# Side-chain swaps in a nanobody against RelE

This site on the bacterial addiction module toxin RelE posed a mixed chemical problem. Aromatic and aliphatic side chains lay among acidic and basic ones, so a binder had to cover nonpolar surface without stranding charges or hydrogen-bonding groups. All structures and outcomes here reflect a structure prediction model's view of the interface, not laboratory measurements.

Target sequence: MRVFLNKSFRRFARKEKISHAKLLEVVGDASRGIIDADLGGGVLKQRIARPGEGKSGGYRAIIFFRRHERTFFIYGYAKKDLDNITEEEQSDFRKLAGHVLGLSDETLVKLLEKKDLFEITKSKNGEQDDKQKKSPK

Starting nanobody: EVQLVESGGGLVQTGDSLRLSCAASGSSSSGFRQAWFRQAPGKQRELVARVVFDIYIEYADFAKVRFTISRDTAKQTVYLQMSSLRPEDTAVYYCAVTRFGREYWGQGTQVTVSS

In silico complex, binder last:
């Protein structure tokens, strides 16, 4: 499973101090079929729990998800009064998910090099790792 | 609640360039759609350019070559770079943000292109 953040979501996660380990946990949950809302077309709305709180009071993420292959974190927000994504907005998300989930490996490399996309990975010692850290051979 | 403030409009000559800015405040996250619209006297408001979910960009046909929408996420600001301006580009330019079915509009900034 490869996991990516777009620029907007990466800024949100850093501002809100959401760890890469927490984001990988959300992907793990989705891979096991623990899905908070399935909007269709590979679009999921998933809760992100705050430290020391359950999922009821935390954040929400819109992700583009293809099981066992790739996940893209696209948009994050804190829970608010309106948790409804309109039918038009869902259609927009599905259209983009079809494009983004279908990106070639070559295109993904280019986006990572341009820093338009960021990849996250697990640490070798169980700590969080990012694409800028390099393991020794 | 989101507040939008446009700036950068003015009087310019045919062939000139302008950069419009739209500063957003009152939100902890970006919108689902961020767009520029324009309205010329006696005409309906029309889309110029839109960014959807910080990934997908749409341009009106008249804007595809001459205009560029971009963002500065650190400043929560959306830009419209306009090049090779023509008299028919004369309009009030509006910034708009949509999220969770709510629309937020700025007051508009006047762009006037003289012959």

Numbering runs sequentially along each chain, not by an antibody scheme, and residues belong to the nanobody unless assigned to RelE or the target. Each candidate was made from, and compared with, the baseline, meaning the best design up to that point.

## R33H + G101K

Swapping R33H in CDR1 and G101K in CDR3 was computed to be unfavorable. R33 had formed salt bridges with RelE E88 and D92, and the G101 backbone had hydrogen-bonded to RelE E89. The candidate could not be placed reliably, so its contacts were unknown. A mostly neutral histidine would probably replace those salt bridges poorly, though lysine may also have strained CDR3.

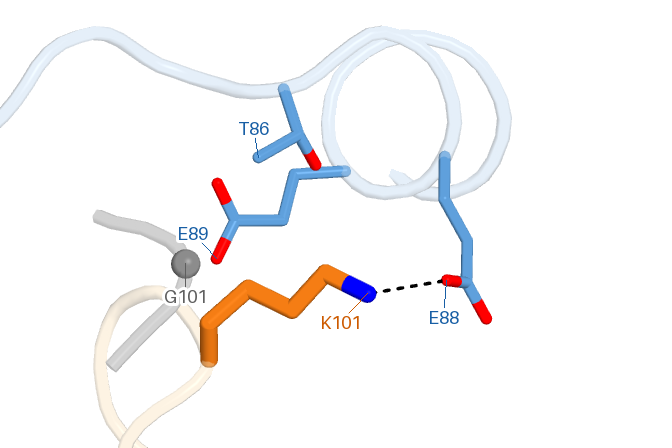
G101K is shown near RelE T86, E88 and E89, with the old side chain gray, the new one orange and target residues blue. Throughout, dashed lines are the polar contacts of just the one model drawn; the description keeps to bonds found in a majority of the models.

## F53L + R99I

With F53L in CDR2 and R99I in CDR3, predicted affinity was essentially unchanged. Leucine kept the phenylalanine's packing against RelE I74, F93 and L96, adding contact with RelE Y75 and a backbone hydrogen bond to RelE N6. Position 99 only grazed the target with either side chain. The ring at 53 appeared dispensable, but the starting design remained the baseline.

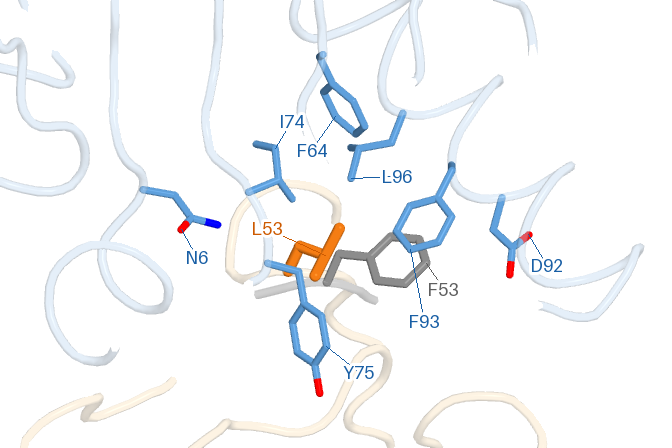
F53L is shown with RelE N6, I74, Y75, F93 and L96.

## F53R + D54L

The calculation disfavored the CDR2 pair F53R + D54L, and no dependable binding geometry emerged. Arginine brought charge to a position that had faced hydrophobic RelE I74, F93 and L96. Leucine's side chain could not reproduce the hydrogen bond from D54 to the backbone of RelE S8. Either mismatch could have been responsible.

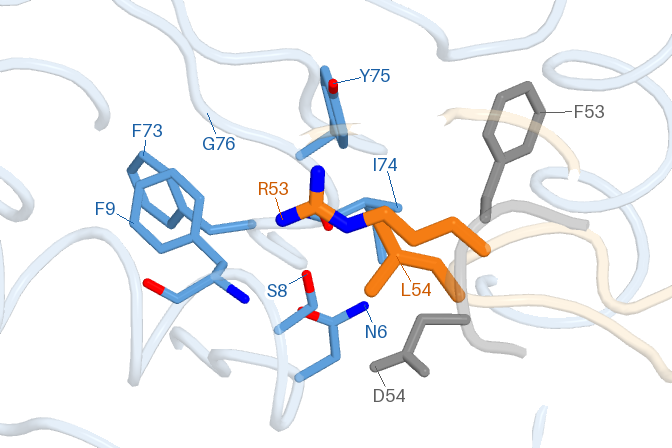
F53R + D54L is shown with the variant laid onto the earlier design's pose, near RelE N6, S8, I74 and Y75.

## S30Y + Y56T + G101S

A candidate carrying S30Y + Y56T + G101S, one swap in each CDR, was predicted to bind more weakly. In the baseline, S30 hydrogen-bonded to RelE S8 and, through its backbone, to RelE Y75. Y56 rested on RelE K95, and the G101 backbone bonded to RelE E89. Tyrosine may have been too bulky at 30, but the new placement was too uncertain to tell.

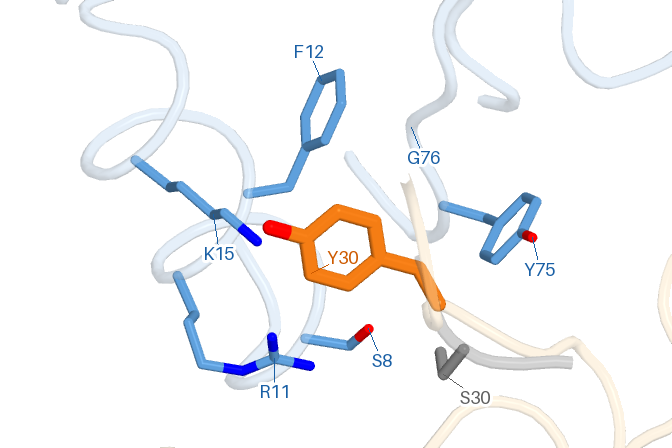
S30Y is shown with RelE S8, R11, F12, Y75 and G76.

## F53G + Y56L + R99K + F100L

Predicted affinity was higher with F53G + Y56L + R99K + F100L, which became the baseline. In CDR2, G53 gave up the ring's packing and made a backbone hydrogen bond to RelE N6, while F32 picked up RelE I74 and L96. Position 56 moved from RelE K95 to RelE L96, a natural partner for leucine.

In CDR3, K99 stayed marginal. F100 had packed against RelE Y77 and I85, with its backbone bonded to RelE E89; L100 lay against RelE Y75 and Y77 and bonded through its backbone to RelE Y75. Smaller side chains may have let the loops settle closer, although no swap was isolated.

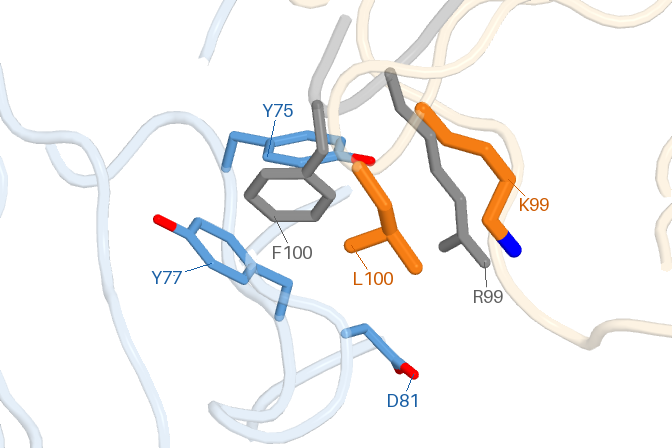
F100L + R99K is shown with the old binder laid onto the new pose, beside RelE Y75, Y77 and D81.

## F32L + D54E + I55L

The combination F32L + D54E + I55L was disfavored by the calculation. In CDR1, F32 had spanned RelE I74, Y75, D92, F93 and L96, whereas leucine reached only RelE F93. The longer E54 kept a hydrogen bond to RelE S8 but traded RelE N6 for the backbone of RelE K7. L55 retained RelE V100 and lost RelE L117. Thinner packing and rearranged polar contacts were both plausible costs.

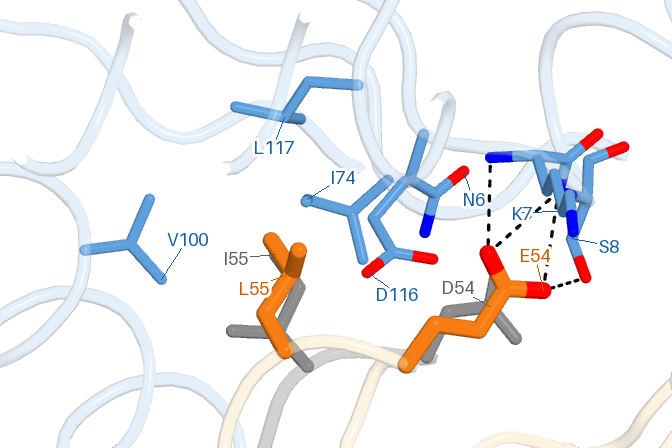
D54E + I55L is shown with RelE N6, K7, S8, V100 and L117.

## R33H + T98N

R33H + T98N lowered predicted affinity. Histidine still touched RelE D92 but lacked arginine's salt bridges to RelE E88 and D92. In CDR3, N98 only brushed RelE E89, against which threonine had packed, and elsewhere S30 lost its hydrogen bond to RelE S8. Removing a positive charge from beside this acidic helix, with nothing in return, probably contributed.

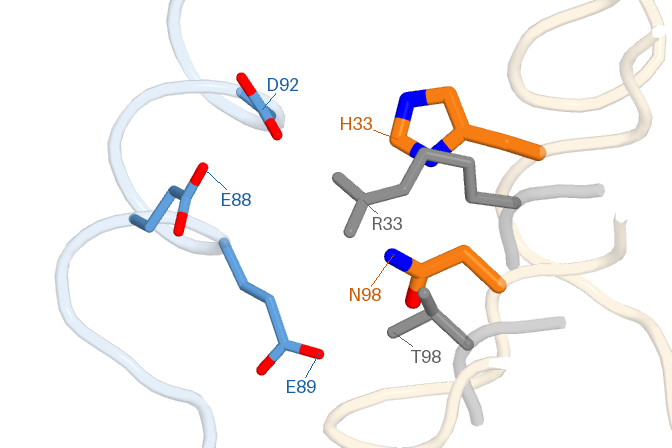
R33H + T98N is shown beside RelE E88, E89 and D92.

## G31I + I55L

G31I + I55L was computed to be favorable and was carried forward. G31 in CDR1 had scarcely met the target, while I31 made a backbone hydrogen bond to RelE S8. Neighboring S30 exchanged a hydrogen bond to RelE S8 for bonds to RelE Y75 and G76, and F32 lost RelE I74. L55 kept RelE V100 and L117 and added RelE N6. Since I31 engaged through its backbone, any benefit from it may have come from loop shape.

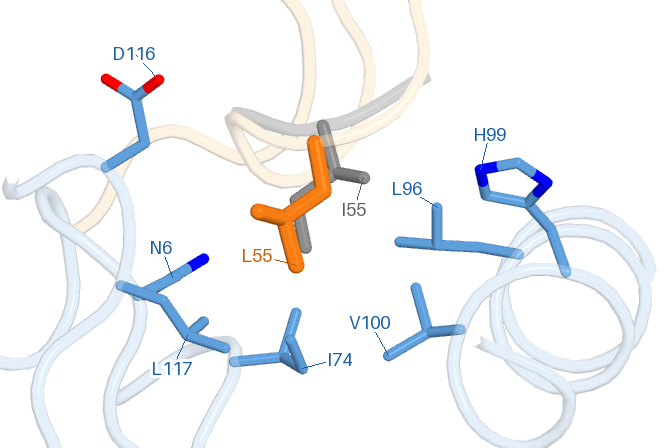
I55L is shown among RelE N6, L96, V100 and L117.

## R33Y + T98R

The candidate with R33Y + T98R was predicted to bind more tightly and became the baseline. Tyrosine surrendered the salt bridge to RelE D92 and found no lasting partner. R98, replacing a threonine that by then made no stable contact, lay against RelE E89 and formed a salt bridge with it. This suggested that the acidic helix could be served by a positive charge from CDR3 in place of one from CDR1.

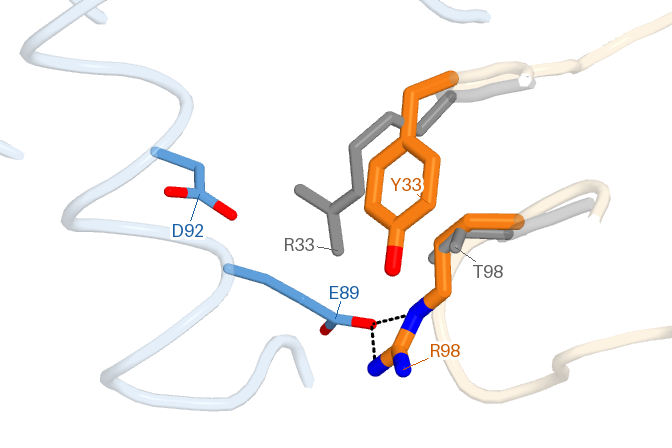
T98R + R33Y is shown with RelE E89 and D92.

## F32Y + L56N

Predicted affinity was much lower with F32Y + L56N. Tyrosine kept RelE Y75 and F93 and shifted from RelE D92 to E89, while the R98 salt bridge moved the opposite way. L56 had packed against RelE L96 and H99, but asparagine barely reached the former. Lost nonpolar cover at 56 was a likely cost, and the added hydroxyl at 32 may have displaced R98.

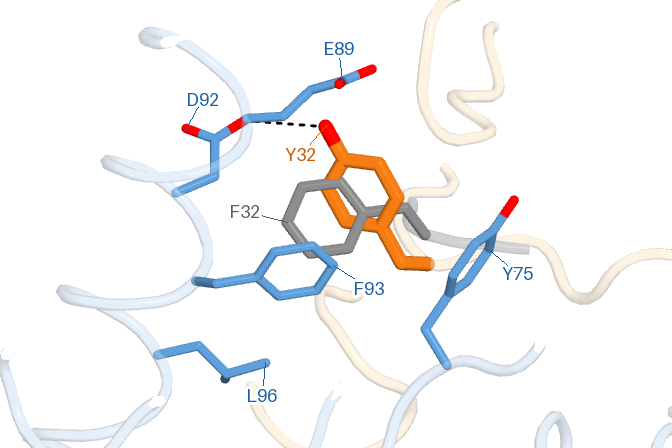
F32Y is shown with RelE Y75, E89, D92, F93 and L96.

## F32M + L55M + L100K

The calculation strongly disfavored F32M + L55M + L100K. Both methionines kept most or all of their predecessors' partners, although D54 lost its hydrogen bond to RelE N6. L100 had made a backbone hydrogen bond to RelE Y75 and nestled among RelE Y75, L82, I85, E89 and F93. Lysine left all of these to form a salt bridge with RelE D81, which was probably poor compensation for hydrophobic burial.

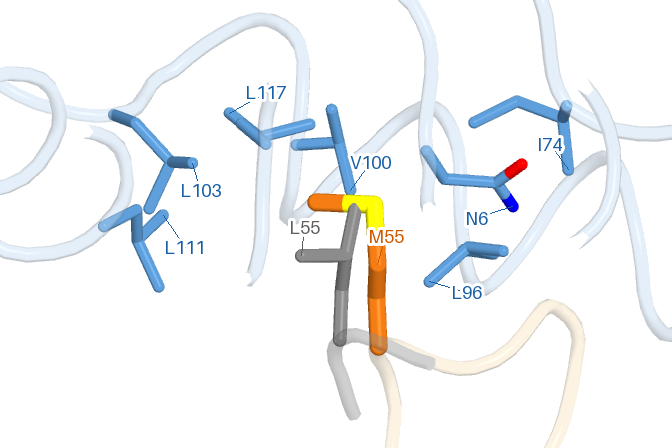
L55M is shown among RelE N6, V100, L103, L111 and L117.

## S30T + G53L + D54E + L56Y

Together, S30T + G53L + D54E + L56Y were computed to be highly unfavorable. L53 added packing against RelE I74, Y75, F93 and L96, and Y56 kept leucine's partners. However, T30 lost the hydrogen bonds to RelE S8 and G76, E54 lost RelE N6, I31 lost its backbone bond to RelE S8, and F32 left RelE Y75. Extra bulk may have disrupted a close polar network that the added packing could not replace.

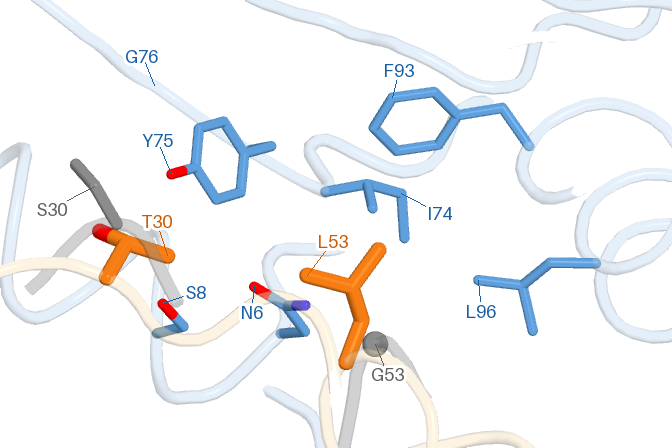
S30T + G53L is shown with RelE N6, S8, I74, Y75, G76 and F93.

## S29R + F32G

With S29R + F32G in CDR1, the nanobody was predicted to bind far more weakly. S29 had sat against RelE R11 and F12, whereas arginine lay near the like charge of RelE K15. Glycine abandoned the ring's contacts with RelE Y75, D92 and F93. S30 and I31 also lost hydrogen bonds, suggesting that repulsion, a missing anchor or both had loosened the loop.

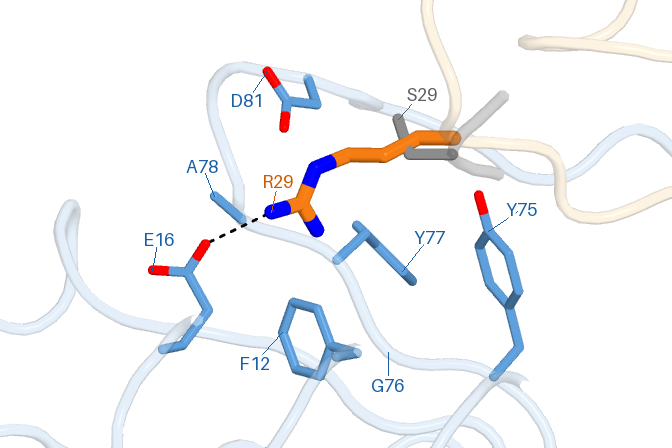
S29R is shown with the old binder laid onto the new pose, near RelE F12, E16, Y75 and Y77.

## S28T + F32L + V52L

The calculation favored S28T + F32L + V52L, and these swaps entered the baseline. In CDR1, T28 preserved serine's hydrogen bond to RelE R11, while L32 kept RelE F93 and traded RelE Y75 and D92 for RelE E89. In CDR2, L52 retained valine's contact with RelE L96 and extended to RelE D92, and L56 gained RelE K95. F32L had earlier appeared in a disfavored candidate, so its companions seemed to matter; here the longer L52 may have covered surface vacated by the ring.

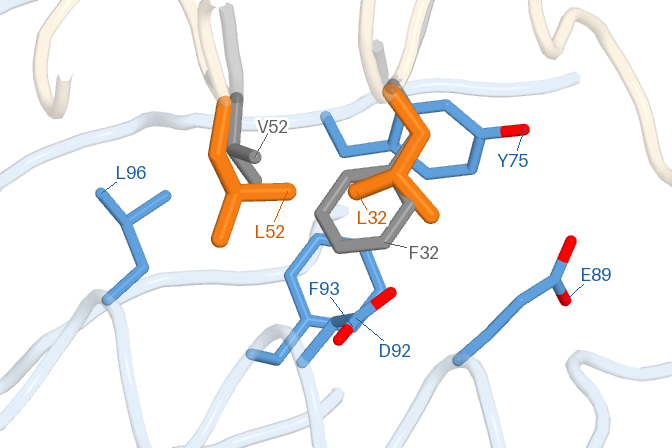
F32L + V52L is shown with RelE Y75, E89, D92, F93 and L96.

## Y33F + L52I + E58I + R98D

Y33F + L52I + E58I + R98D gave much lower predicted affinity, and no trustworthy arrangement of the complex. Y33 had been peripheral, while L52 had lain against RelE D92 and L96. E58I removed the CDR2 carboxylate paired with RelE K95, and R98D turned the partner of RelE E89 into another acid. The charge changes were the likeliest causes, though neither was tested alone.

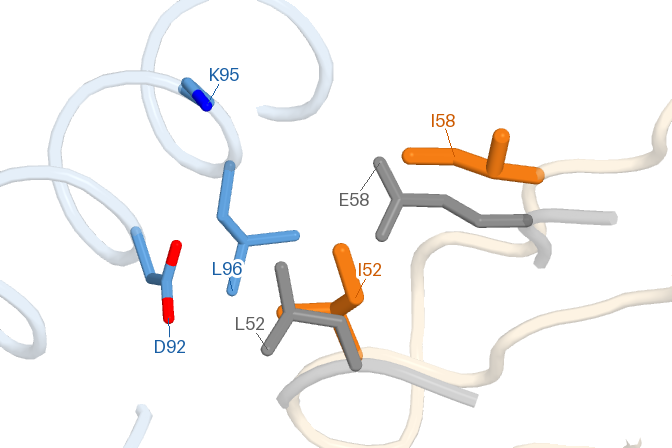
L52I + E58I is shown beside RelE D92, K95 and L96.

## Y33T + R50G

The pair Y33T + R50G was computed to be unfavorable. Position 33 went from glancing contact with RelE D92 to no persistent contact. R50 in CDR2 had formed a salt bridge with RelE D92 while lying near the positive RelE K95. Glycine removed both interactions, and S30 lost its backbone bond to RelE S8. The attraction may have been worth more than the repulsion cost.

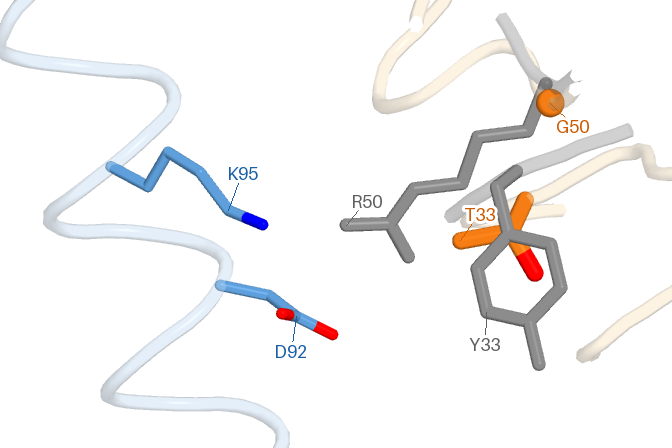
R50G + Y33T is shown with RelE D92 and K95.

## S27D + D54Q + E58W + L100M

Predicted affinity fell sharply with S27D + D54Q + E58W + L100M. In CDR1, D27 turned a faint contact with RelE K15 into a salt bridge, but W58 forfeited the one to RelE K95. Q54 bonded to RelE K7 and S8 and left RelE N6. M100 kept the backbone bond to RelE Y75 while shifting from RelE L82 to RelE Y77 and D81. The new ion pair apparently could not offset the other changes.

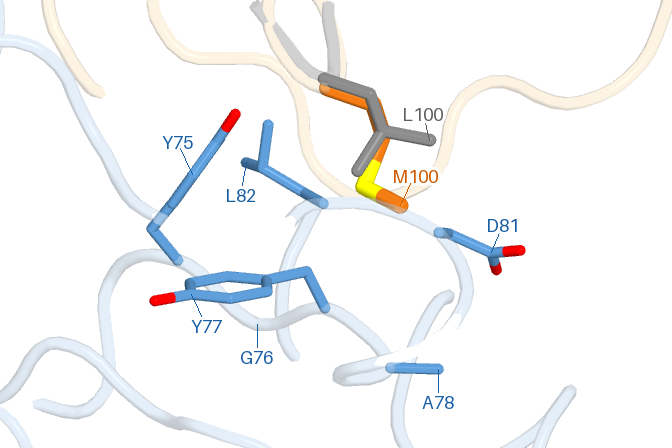
L100M is shown with RelE Y75, Y77, D81 and L82.

## L32V + L100T

L32V + L100T was predicted to bind more weakly. Valine kept RelE F93 and exchanged RelE E89 for Y75. Threonine retained leucine's contacts, adding a hydrogen bond to RelE Y75 and packing against RelE Y75 and I85. These local contacts did not explain the outcome, but S30 and I31 both lost backbone bonds to RelE S8, hinting at an indirect cost in CDR1.

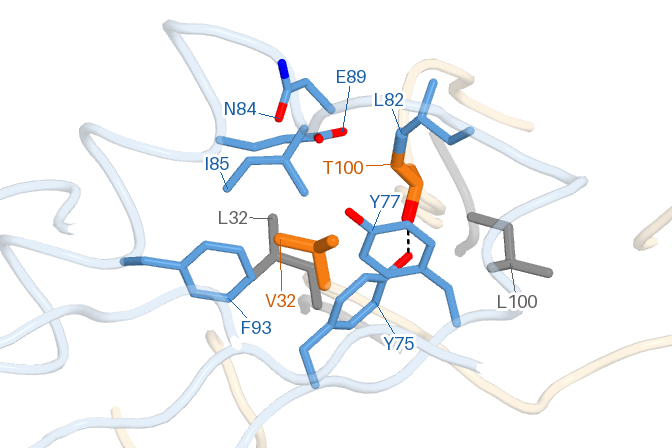
L100T + L32V is shown with RelE Y75, L82, I85, E89 and F93.

## The resulting design

The best design was the candidate that introduced S28T + F32L + V52L. It carried S28T + G31I + F32L + R33Y + V52L + F53G + I55L + Y56L + T98R + R99K + F100L. Its interface was modelled with confidence, and its predicted affinity was far higher than that of the start.

Final sequence: EVQLVESGGGLVQTGDSLRLSCAASGSTSSILYQAWFRQAPGKQRELVARVLGDLLIEYADFAKVRFTISRDTAKQTVYLQMSSLRPEDTAVYYCAVRKLGREYWGQGTQVTVSS

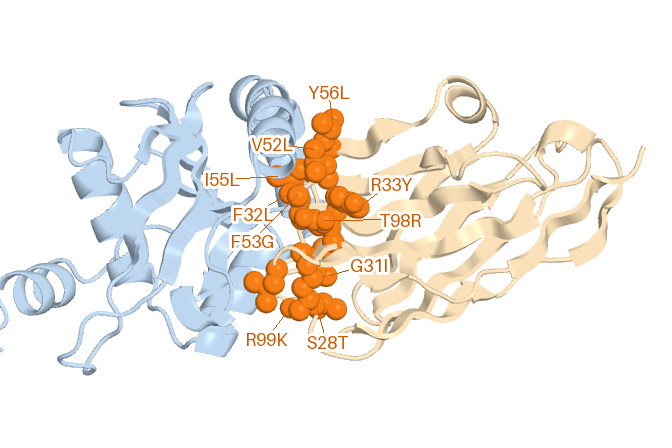
The whole final complex is shown with RelE pale blue, the nanobody pale orange and side chains that differ from the start as orange spheres.

## What RelE wanted from a binder

Swaps always came in groups, so preferences at single positions remained inferences. The predictions favored leucines over the target's nonpolar surface: L32 on RelE F93, L52 and L56 around RelE L96, L55 among RelE V100, L111 and L117, and L100 on RelE L82. Phenylalanine was also accommodated at 32.

They also favored close hydrogen bonding to RelE N6, S8, Y75 and G76, supplied by compact S30, G53 and D54 and the backbones of I31 and L100. Around these lay complementary charges, with R50 facing RelE D92, E58 facing RelE K95 and R98 facing RelE E89.

The calculation disfavored candidates that removed those charges, replaced D54, enlarged S30, put small polar residues at 56, stripped the side chain from 32, or placed positive charge at 29, 53 or 100. Overall, the predictions favored added packing that left the hydrogen-bond network largely in place and kept a positive partner beside the acidic helix.